Binder edits against holo-[acyl-carrier-protein] synthase

A phenylalanine sits amid the target site on this actinomycete holo-[acyl-carrier-protein] synthase, its ring offering a nonpolar surface among polar and acidic neighbours. All structures and binding outcomes described here come from computation, and none is measured.

Target sequence: MTHPELTPYPRIPAPSQGDAAGPGVCVPALGVDLVHIPGVAEQLAHPGTAFLEVLSPVERRLMHQRTPARRAEFVAGRYAAKEAVVKAWEQALVGQPPVLGVEELRYAEISVEHDPWGRLIVRLAGCVAERFAASCPGCRLQVSLSHDGEYAVAHALLVRA

Starting minibinder, 89 residues: GTGRAERLVELIVELMKAPRDSEEAKEAKREIAEFADGLSDEELKEVAERMDDSYYYALRIYFKNPEYQKPGMKKFLKFLDDAAKAKRQ

Predicted complex (target, then binder):
């Protein structure tokens, strides 16, 4: 037994639609993540660990160019960057259902690489690329990362291209 | 081999439905870490061998914070890694 005319819901202004790249996309969007470097080092010490499958083939080559003593911080940085990207993506889609299931999110498909002058760039592949393009049309990603002490930190920014 | 293994699977599935970084997700992670700490190695291995590889990567991400890395959870993550390696061979 409802009385819509007698108890209407108040109208709530929609999120700023003028800034969205598509239906309900909220940009700019931010993600941040911290990763404990010793925790990554522990995981990397497991012989043949599947953990390295979070790295794209390009990232795996970049890791191998580093001395063994520097690999954990490299992997921690890439791990933080990938999670920051996912968090920025989720923020851009606030109010919308998830666009990826757990089995569809392959972190290797979020590849943090370099331009010819050493600046960080994000390249997407596979299912992740397809779902990003569909959910955030006309958008791009930027990342920045740093290590200090026992932590790697990454920020991701999702913006209109 | 018990209903406890099934319960752990259920808790993980429910965690995956919660918004990332939500209070619901944080509470679910604490519950899973505590529950896993009460399971035997055999029960943890059973769950690890049943789960798709994508759950290993997701769980590594979801439980990376040291506050969730109780001894049972660490063992479970190791068994998941072992299972993922075995599938590649």
């Amino acid at each position: 037994m409802t009385h819509p005319e007698l108890t209407p819901y108040p109208r709530i202004p929609a999120p700023s639609q003028g800034d969205a790249a598509g239906p309900g996309v909220c940009v700019p969007a931010l993600g941040v993540d911290l990763v404990h470097i010793p925790g990554v080092a522990e995981q990397l010490a497991h012989p043949g660990t599947a953990f390295l499958e979070v790295l794209s083939p390009v990232e795996r080559r970049l890791m191998h160019q580093r001395t063994p003593a520097r690999r954990a911080e490299f992997v921690a940085g890439r791990y933080a960057a990938k999670e920051a990207v996912v968090k920025a993506w989720e923020q851009a889609l606030v109010g919308q259902p998830p666009v990826l299931g757990v089995e569809e999110l392959r972190y290797a498909e979020i590849s943090v690489e370099h331009d010819p002058w050493g600046r960080l760039i994000v390249r997407l592949a596979g299912c992740v690329a397809e779902r990003f393009a569909a959910s955030c049309p006309g958008c791009r990603l930027q990342v920045s990362l740093s290590h200090d002490g026992e932590y790697a930190v990454a920020h991701a920014l999702l913006v209109r291209a | 081999g018990t209903g406890r293994a099934e319960r752990l699977v259920e808790l993980i599935v429910e965690l995956m439905k919660a918004p990332r970084d939500s209070e619901e997700a944080k509470e679910a992670k604490r519950e899973i870490a505590e529950f896993a700490d009460g399971l035997s190695d055999e029960e943890l291995k059973e769950v690890a061998e049943r789960m798709d590889d994508s759950y290993y990567y997701a769980l590594r991400i979801y439980f990376k914070n040291p506050e969730y890395q109780k001894p049972g959870m660490k063992k479970f993550l190791k068994f998941l890694d072992d299972a993922a390696k075995a599938k590649r061979q």

That phenylalanine is target F51. In the starting model, binder helices 4 and 5 lie against it, helix 6 follows the target's H46 to T49 loop, and a binder loop reaches target E83, K87 and E90. Each variant is made from the running best, initially the starting design, and compared with it.

The first variant combines D37E, in helix 2 without steady target contact, and Y56F, in helix 4, where the tyrosine hydrogen-bonds to target Q43 and lies against A50 and F51. It comes out behind in the prediction and is dropped. No reliable pose emerges. Removing the hydroxyl could cost the bond to Q43, but its effect cannot be separated from that of D37E.

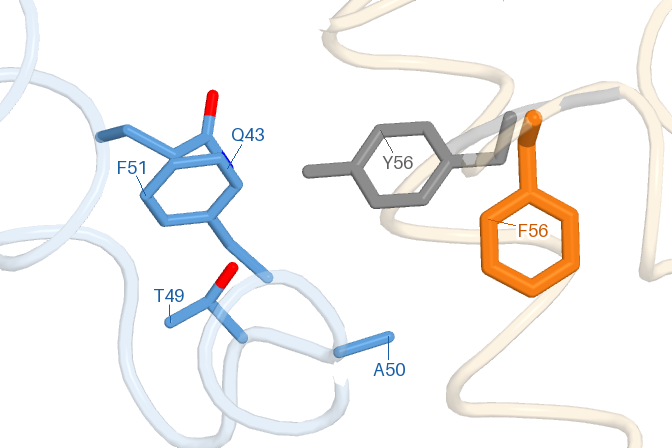
Y56F on the earlier design's pose near target Q43, T49, A50 and F51, with the old side chain gray, the new one orange and target residues blue. Each close-up shows one of several predicted models, with close polar atoms joined by dashes; the text counts only contacts that most of the models share.

The next variant carries K29F, in helix 2 away from the interface, and K78F, in helix 6, where the lysine rests on target H46. The pair is predicted to boost binding greatly, and this becomes the running best. The pose shifts: F78 lies against target Q43 and H46 and makes a backbone hydrogen bond to H46, while F29 has no steady contact. A ring may cover this patch better than a flexible, charged lysine, though F29 could contribute through the binder's fold.

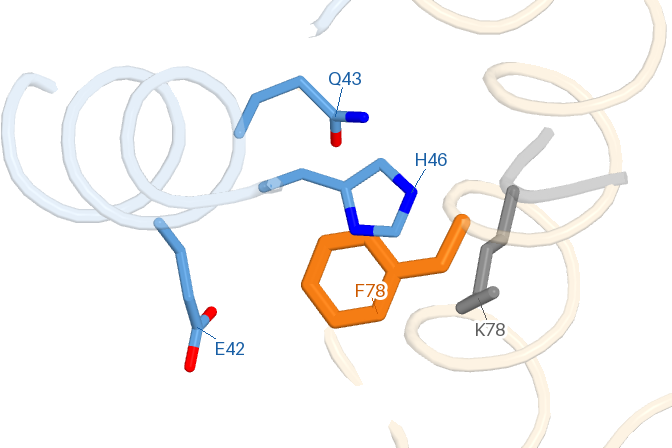
K78F beside target E42, Q43 and H46.

R20N changes a loop arginine that forms salt bridges with target E83 and E90, touches V86 and hydrogen-bonds to Y107. With it comes F63Y in helix 5, where the ring nestles among target V35, G39, V40, Q43, F51 and Y79 and the backbone bonds to that of H36. The variant is far inferior by the score and is discarded. Its placement is uncertain. Asparagine lacks arginine's reach and charge, and a hydroxyl may crowd the ring's pocket, so either edit could be responsible.

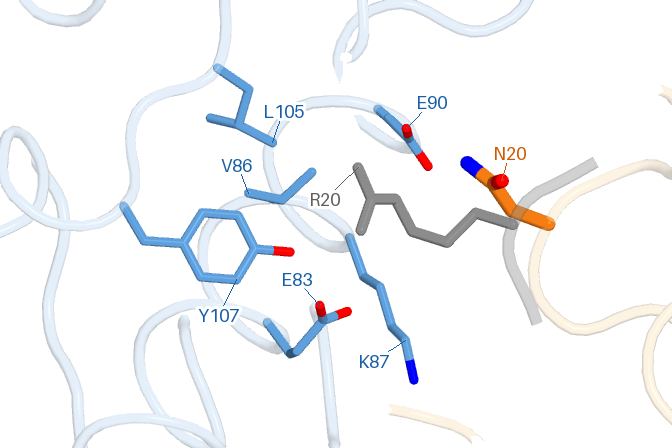
R20N on the earlier design's pose, with target E83, V86, K87, E90, L105 and Y107.

I32L alters a helix 2 residue with no steady target contact, and F78L replaces the ring lying on target Q43 and H46. This variant comes out ahead in the prediction and takes over as the running best. L78 keeps only H46, and L32 stays off the interface. Elsewhere, binder M16 regains a starting contact with target V102, and binder R20 gains K87 but loses its bond to Y107. A ring thus seems unnecessary at 78, although the contacts do not show which edit brings the gain.

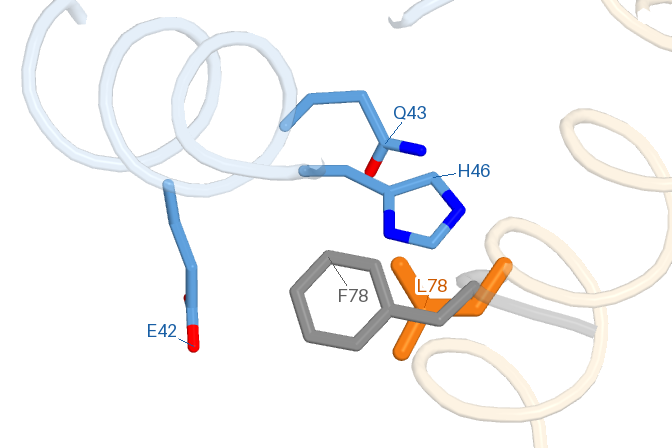
F78L beside target E42, Q43 and H46.

M16Q, in helix 1, replaces the methionine touching target V102, and A84L, in helix 6, enlarges an alanine that grazes target A50. Together they are predicted to diminish binding sharply, and neither is kept. The model finds no dependable pose. A polar amide may be a poor partner for valine, or leucine may need more room than position 84 offers.

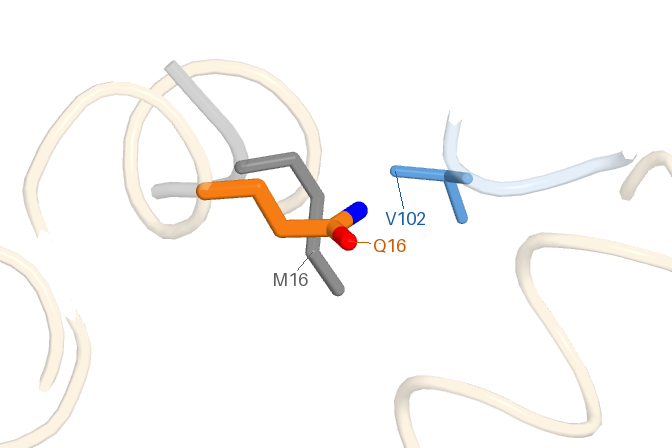
M16Q on the earlier design's pose, with target V102.

Y56F returns, again removing the hydroxyl from a tyrosine that contacts target Q43, A50 and F51, now with L78F at the leucine on target H46. The prediction is about level, so the running best stands. F56 lies against all of the tyrosine's partners, F78 recovers its earlier contacts, and binder D81 picks up a hydrogen bond to Q43. The hydroxyl at 56 appears dispensable here, which suggests that the first variant suffered from D37E or from its different background.

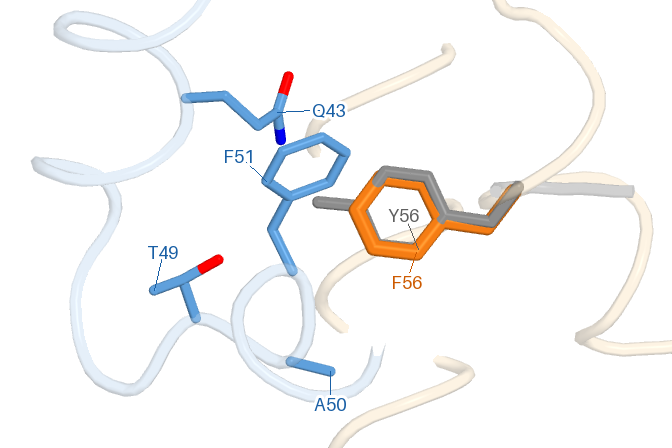
Y56F with target Q43, T49, A50 and F51.

Y57A shortens a helix 4 tyrosine that lies across target F51, E53 and V54, bonds to the backbone of A50 and uses its own backbone to bond to Y79. It is paired with L78F, next to target H46. The variant falls far behind in the prediction and is set aside. A57 has no steady contact, and binder S54 and Y55 lose target V102. Since F78 appears in well-scoring designs, the missing tyrosine is the likelier cause: a methyl group cannot cover the same surface.

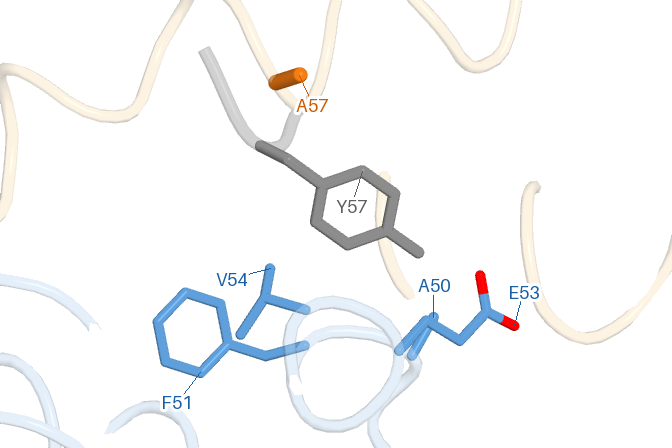
Y57A with target A50, F51, E53 and V54.

M51L and D52L lie in the loop before helix 4. Binder M51 has no steady target contact, while D52 touches target E103 despite their shared negative charge. By the score this variant is inferior, and it is not retained. Neither leucine engages the target, binder D53 now sits near E103, and binder S54 loses V102 and E103. The repulsion seems merely to move along the chain, and the original residues may help position helix 4.

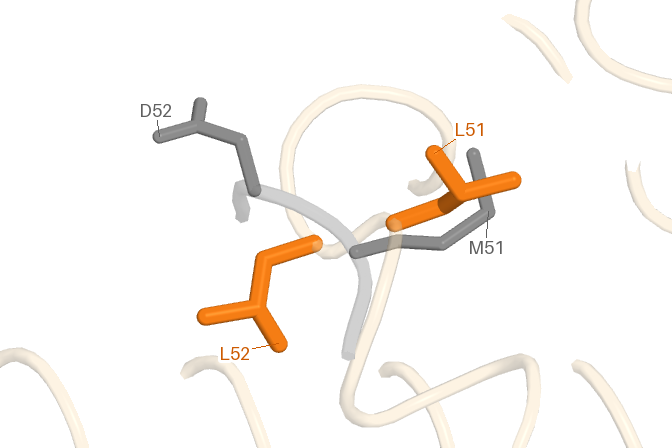
D52L and M51L, with the old binder laid onto the new pose and no target residue near enough to draw.

Y56F and Y57A together alter the neighbouring tyrosines that flank target F51, one reaching Q43 and the other E53 and V54. The combination is predicted to diminish binding and is dropped. F56 moves onto target F51, V54 and Y107 and takes over the backbone bond to Y79, while A57 touches only Y107. The remaining ring may partly fill the vacated place, which could explain a smaller loss than with the previous Y57A variant.

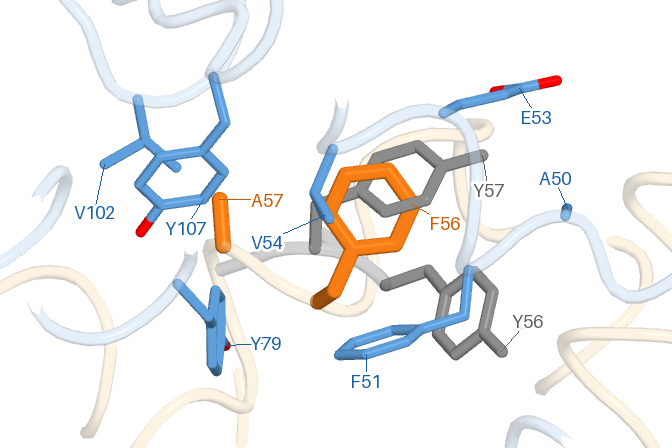
Y56F and Y57A with target A50, F51, E53, V54, Y79, V102 and Y107.

A58F enlarges a helix 4 alanine that just brushes target V102 and Y107. K64W, in helix 5, replaces a lysine that forms a salt bridge with target D33 and bonds to the backbone of L34, though it lies near the like-charged K87. The result is far inferior by the score and is discarded. No pose is modelled with confidence. Either bulky ring could obstruct the fit, and tryptophan also forfeits the charge pairing.

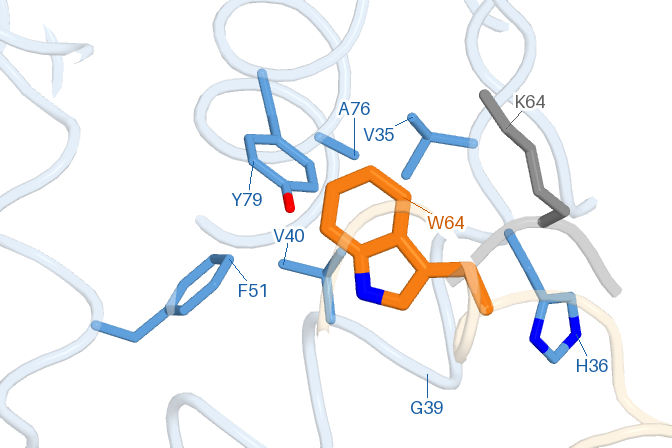
K64W on the earlier design's pose, with target V35, H36, G39, V40, F51, A76 and Y79.

Y55F takes the hydroxyl from a helix 4 tyrosine resting on target V102 and E103, and L78K restores the original lysine beside target H46. This variant comes out far behind in the prediction and goes no further. It has no well-defined placement. The loss fits a preference for a nonpolar side chain at 78, but Y55F may share the blame.

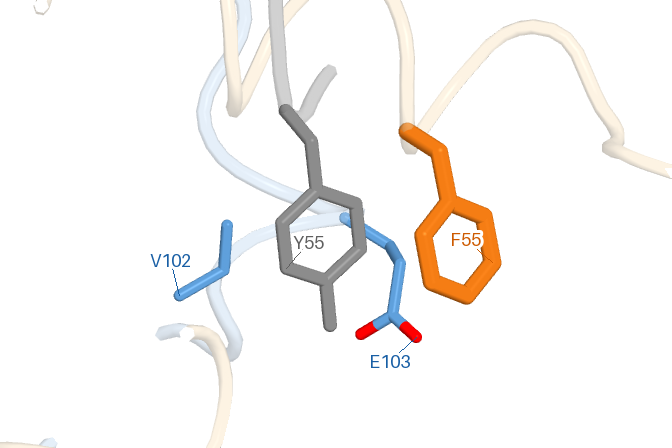
Y55F with target V102 and E103.

Y56M and Y57W replace the tyrosine against target Q43, A50 and F51 and the one across F51, E53 and V54. The edits are predicted to diminish binding greatly and are not carried forward. In a shifted pose, M56 has no steady contact, and W57 touches target F51, E53 and Y107. Binder R60 loses its salt bridge to target E83, and binder F63 its backbone bond to H36. A flexible chain beside a larger ring may seat helix 4 differently, disturbing helix 5 as well.

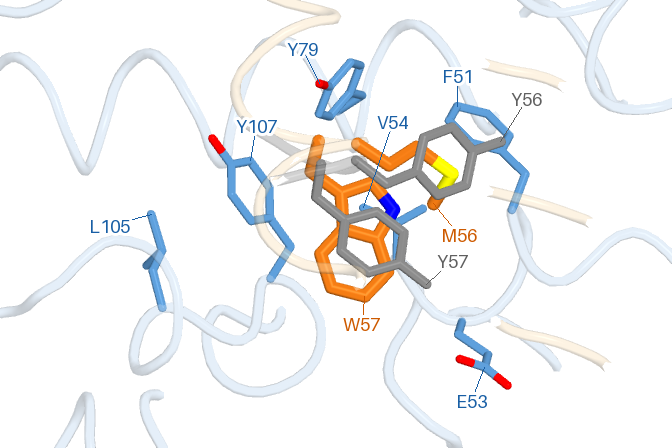
Y57W and Y56M, with the old binder laid onto the new pose, near target F51, E53, V54, Y79, L105 and Y107.

D52A removes the loop acid beside target E103, and R60Q replaces a helix 5 arginine that lies on target Y79 and pairs with E83. The score rates the variant far inferior, leaving the running best unchanged. The binder shifts, A52 loses contact, and Q60 touches E83 without a salt bridge. Binder R20 also loses target K87 and E90. Less positive charge at this acidic patch is a plausible cause, though D52A is not excluded.

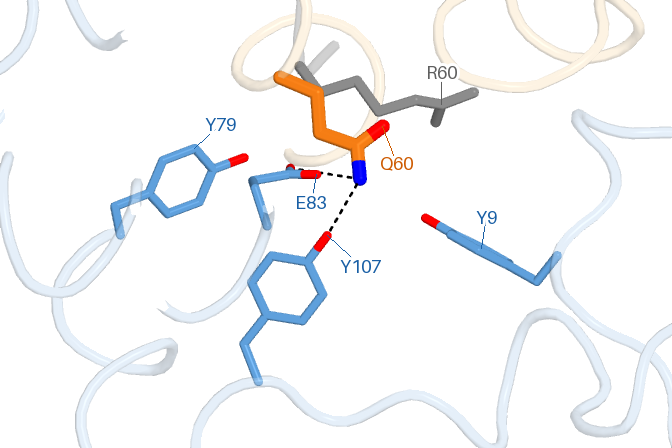
R60Q, with the old binder laid onto the new pose, near target Y9, Y79, E83 and Y107.

Y55I replaces the ring on target V102 and E103, while F63Y adds a hydroxyl to the ring enclosed by target G39, V40, Q43, F51 and Y79. The pair ends up far behind in the prediction and is dropped. I55 makes no steady contact, and Y63 only skims target E42. The pocket probably cannot house the hydroxyl, consistent with the earlier F63Y variant, although neither tests that edit alone.

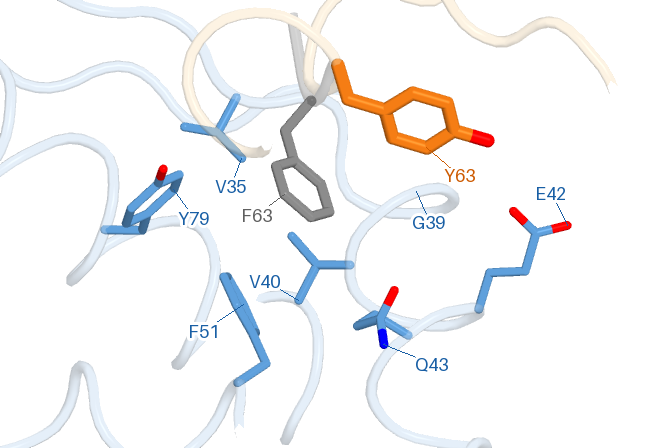
F63Y with target V35, G39, V40, E42, Q43, F51 and Y79.

F63I changes the same pocket-filling ring, and L78V shortens the leucine on target H46. A large drop in binding is predicted, and both edits are discarded. I63 keeps only target Q43 and F51, losing the backbone bond to H36, and V78 scarcely reaches H46. Nonpolar character alone seems insufficient, as these smaller, branched side chains leave surface uncovered.

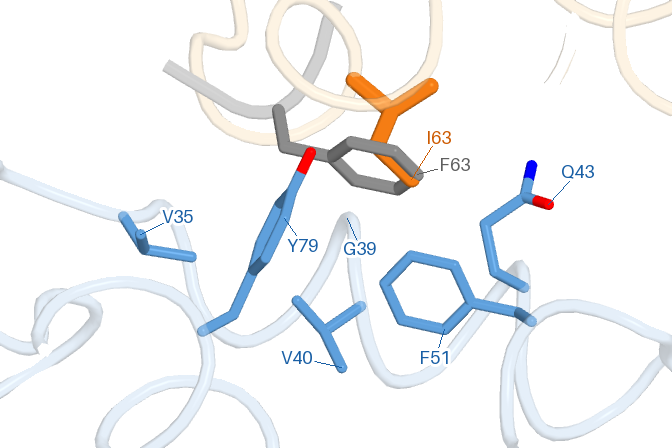
F63I with target V35, G39, V40, Q43, F51 and Y79.

Y56R puts a charge in place of the ring against target Q43, A50 and F51, and Y62I changes a helix 5 tyrosine that only grazes Q43. The variant proves far inferior by the score and is not kept. No trustworthy pose results. Arginine may be ill suited to the nonpolar surface of A50 and F51, while Y62 could be supporting the binder's own fold.

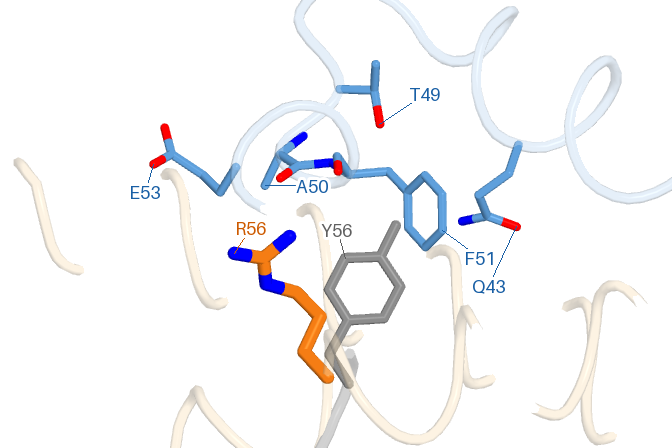
Y56R on the earlier design's pose, with target Q43, T49, A50, F51 and E53.

R60H replaces the arginine on target Y79 and E83, and L77M changes a helix 6 leucine touching target Q43. This variant comes out behind in the prediction and is set aside. H60 lies against target Q43 and F51 instead, and M77 has no steady contact. As with glutamine, the salt bridge to E83 is lost, suggesting that a shorter, mostly neutral side chain cannot stand in for arginine, though L77M may also contribute.

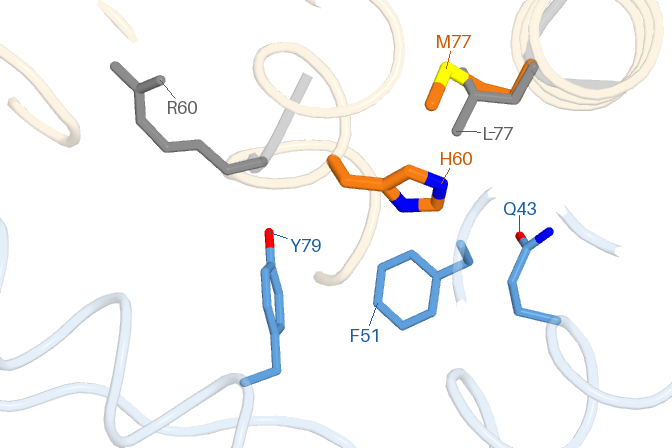
R60H and L77M, with the old binder laid onto the new pose, near target Q43, F51 and Y79.

The overall best design comes from the I32L and F78L variant and differs from the start by K29F, I32L and K78L. It is far superior to the start by the score, and its interface is predicted with confidence.

Final sequence: GTGRAERLVELIVELMKAPRDSEEAKEAFRELAEFADGLSDEELKEVAERMDDSYYYALRIYFKNPEYQKPGMKKFLLFLDDAAKAKRQ

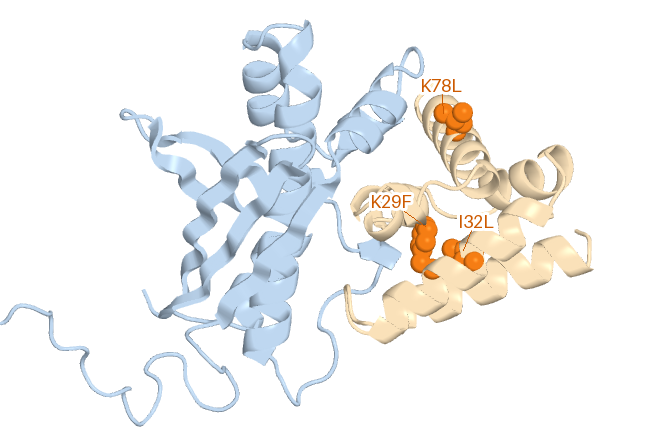
The final complex, with the target pale blue, the binder pale orange and side chains that differ from the start as orange spheres.

The predictions favor an aromatic core around target F51: phenylalanine at binder 63 in the pocket lined by G39, V40 and Y79, tyrosine at 57 across E53 and V54, and tyrosine or phenylalanine at 56. Around it they favor positive side chains facing target acids, with arginines at 20 and 60 for E83, the former also reaching E90, and lysine at 64 for D33. At the edges, they favor leucine or phenylalanine at 78 against target H46, and keeping binder M16 and Y55 against target V102.

They disfavor shrinking the core rings, adding a hydroxyl at 63, placing a charge at 56, neutralizing the arginines, and adding bulk at 58 or 84. Removing the like-charged D52 brings no predicted benefit in the variants tried. Because the edits come in pairs, each of these preferences remains an inference.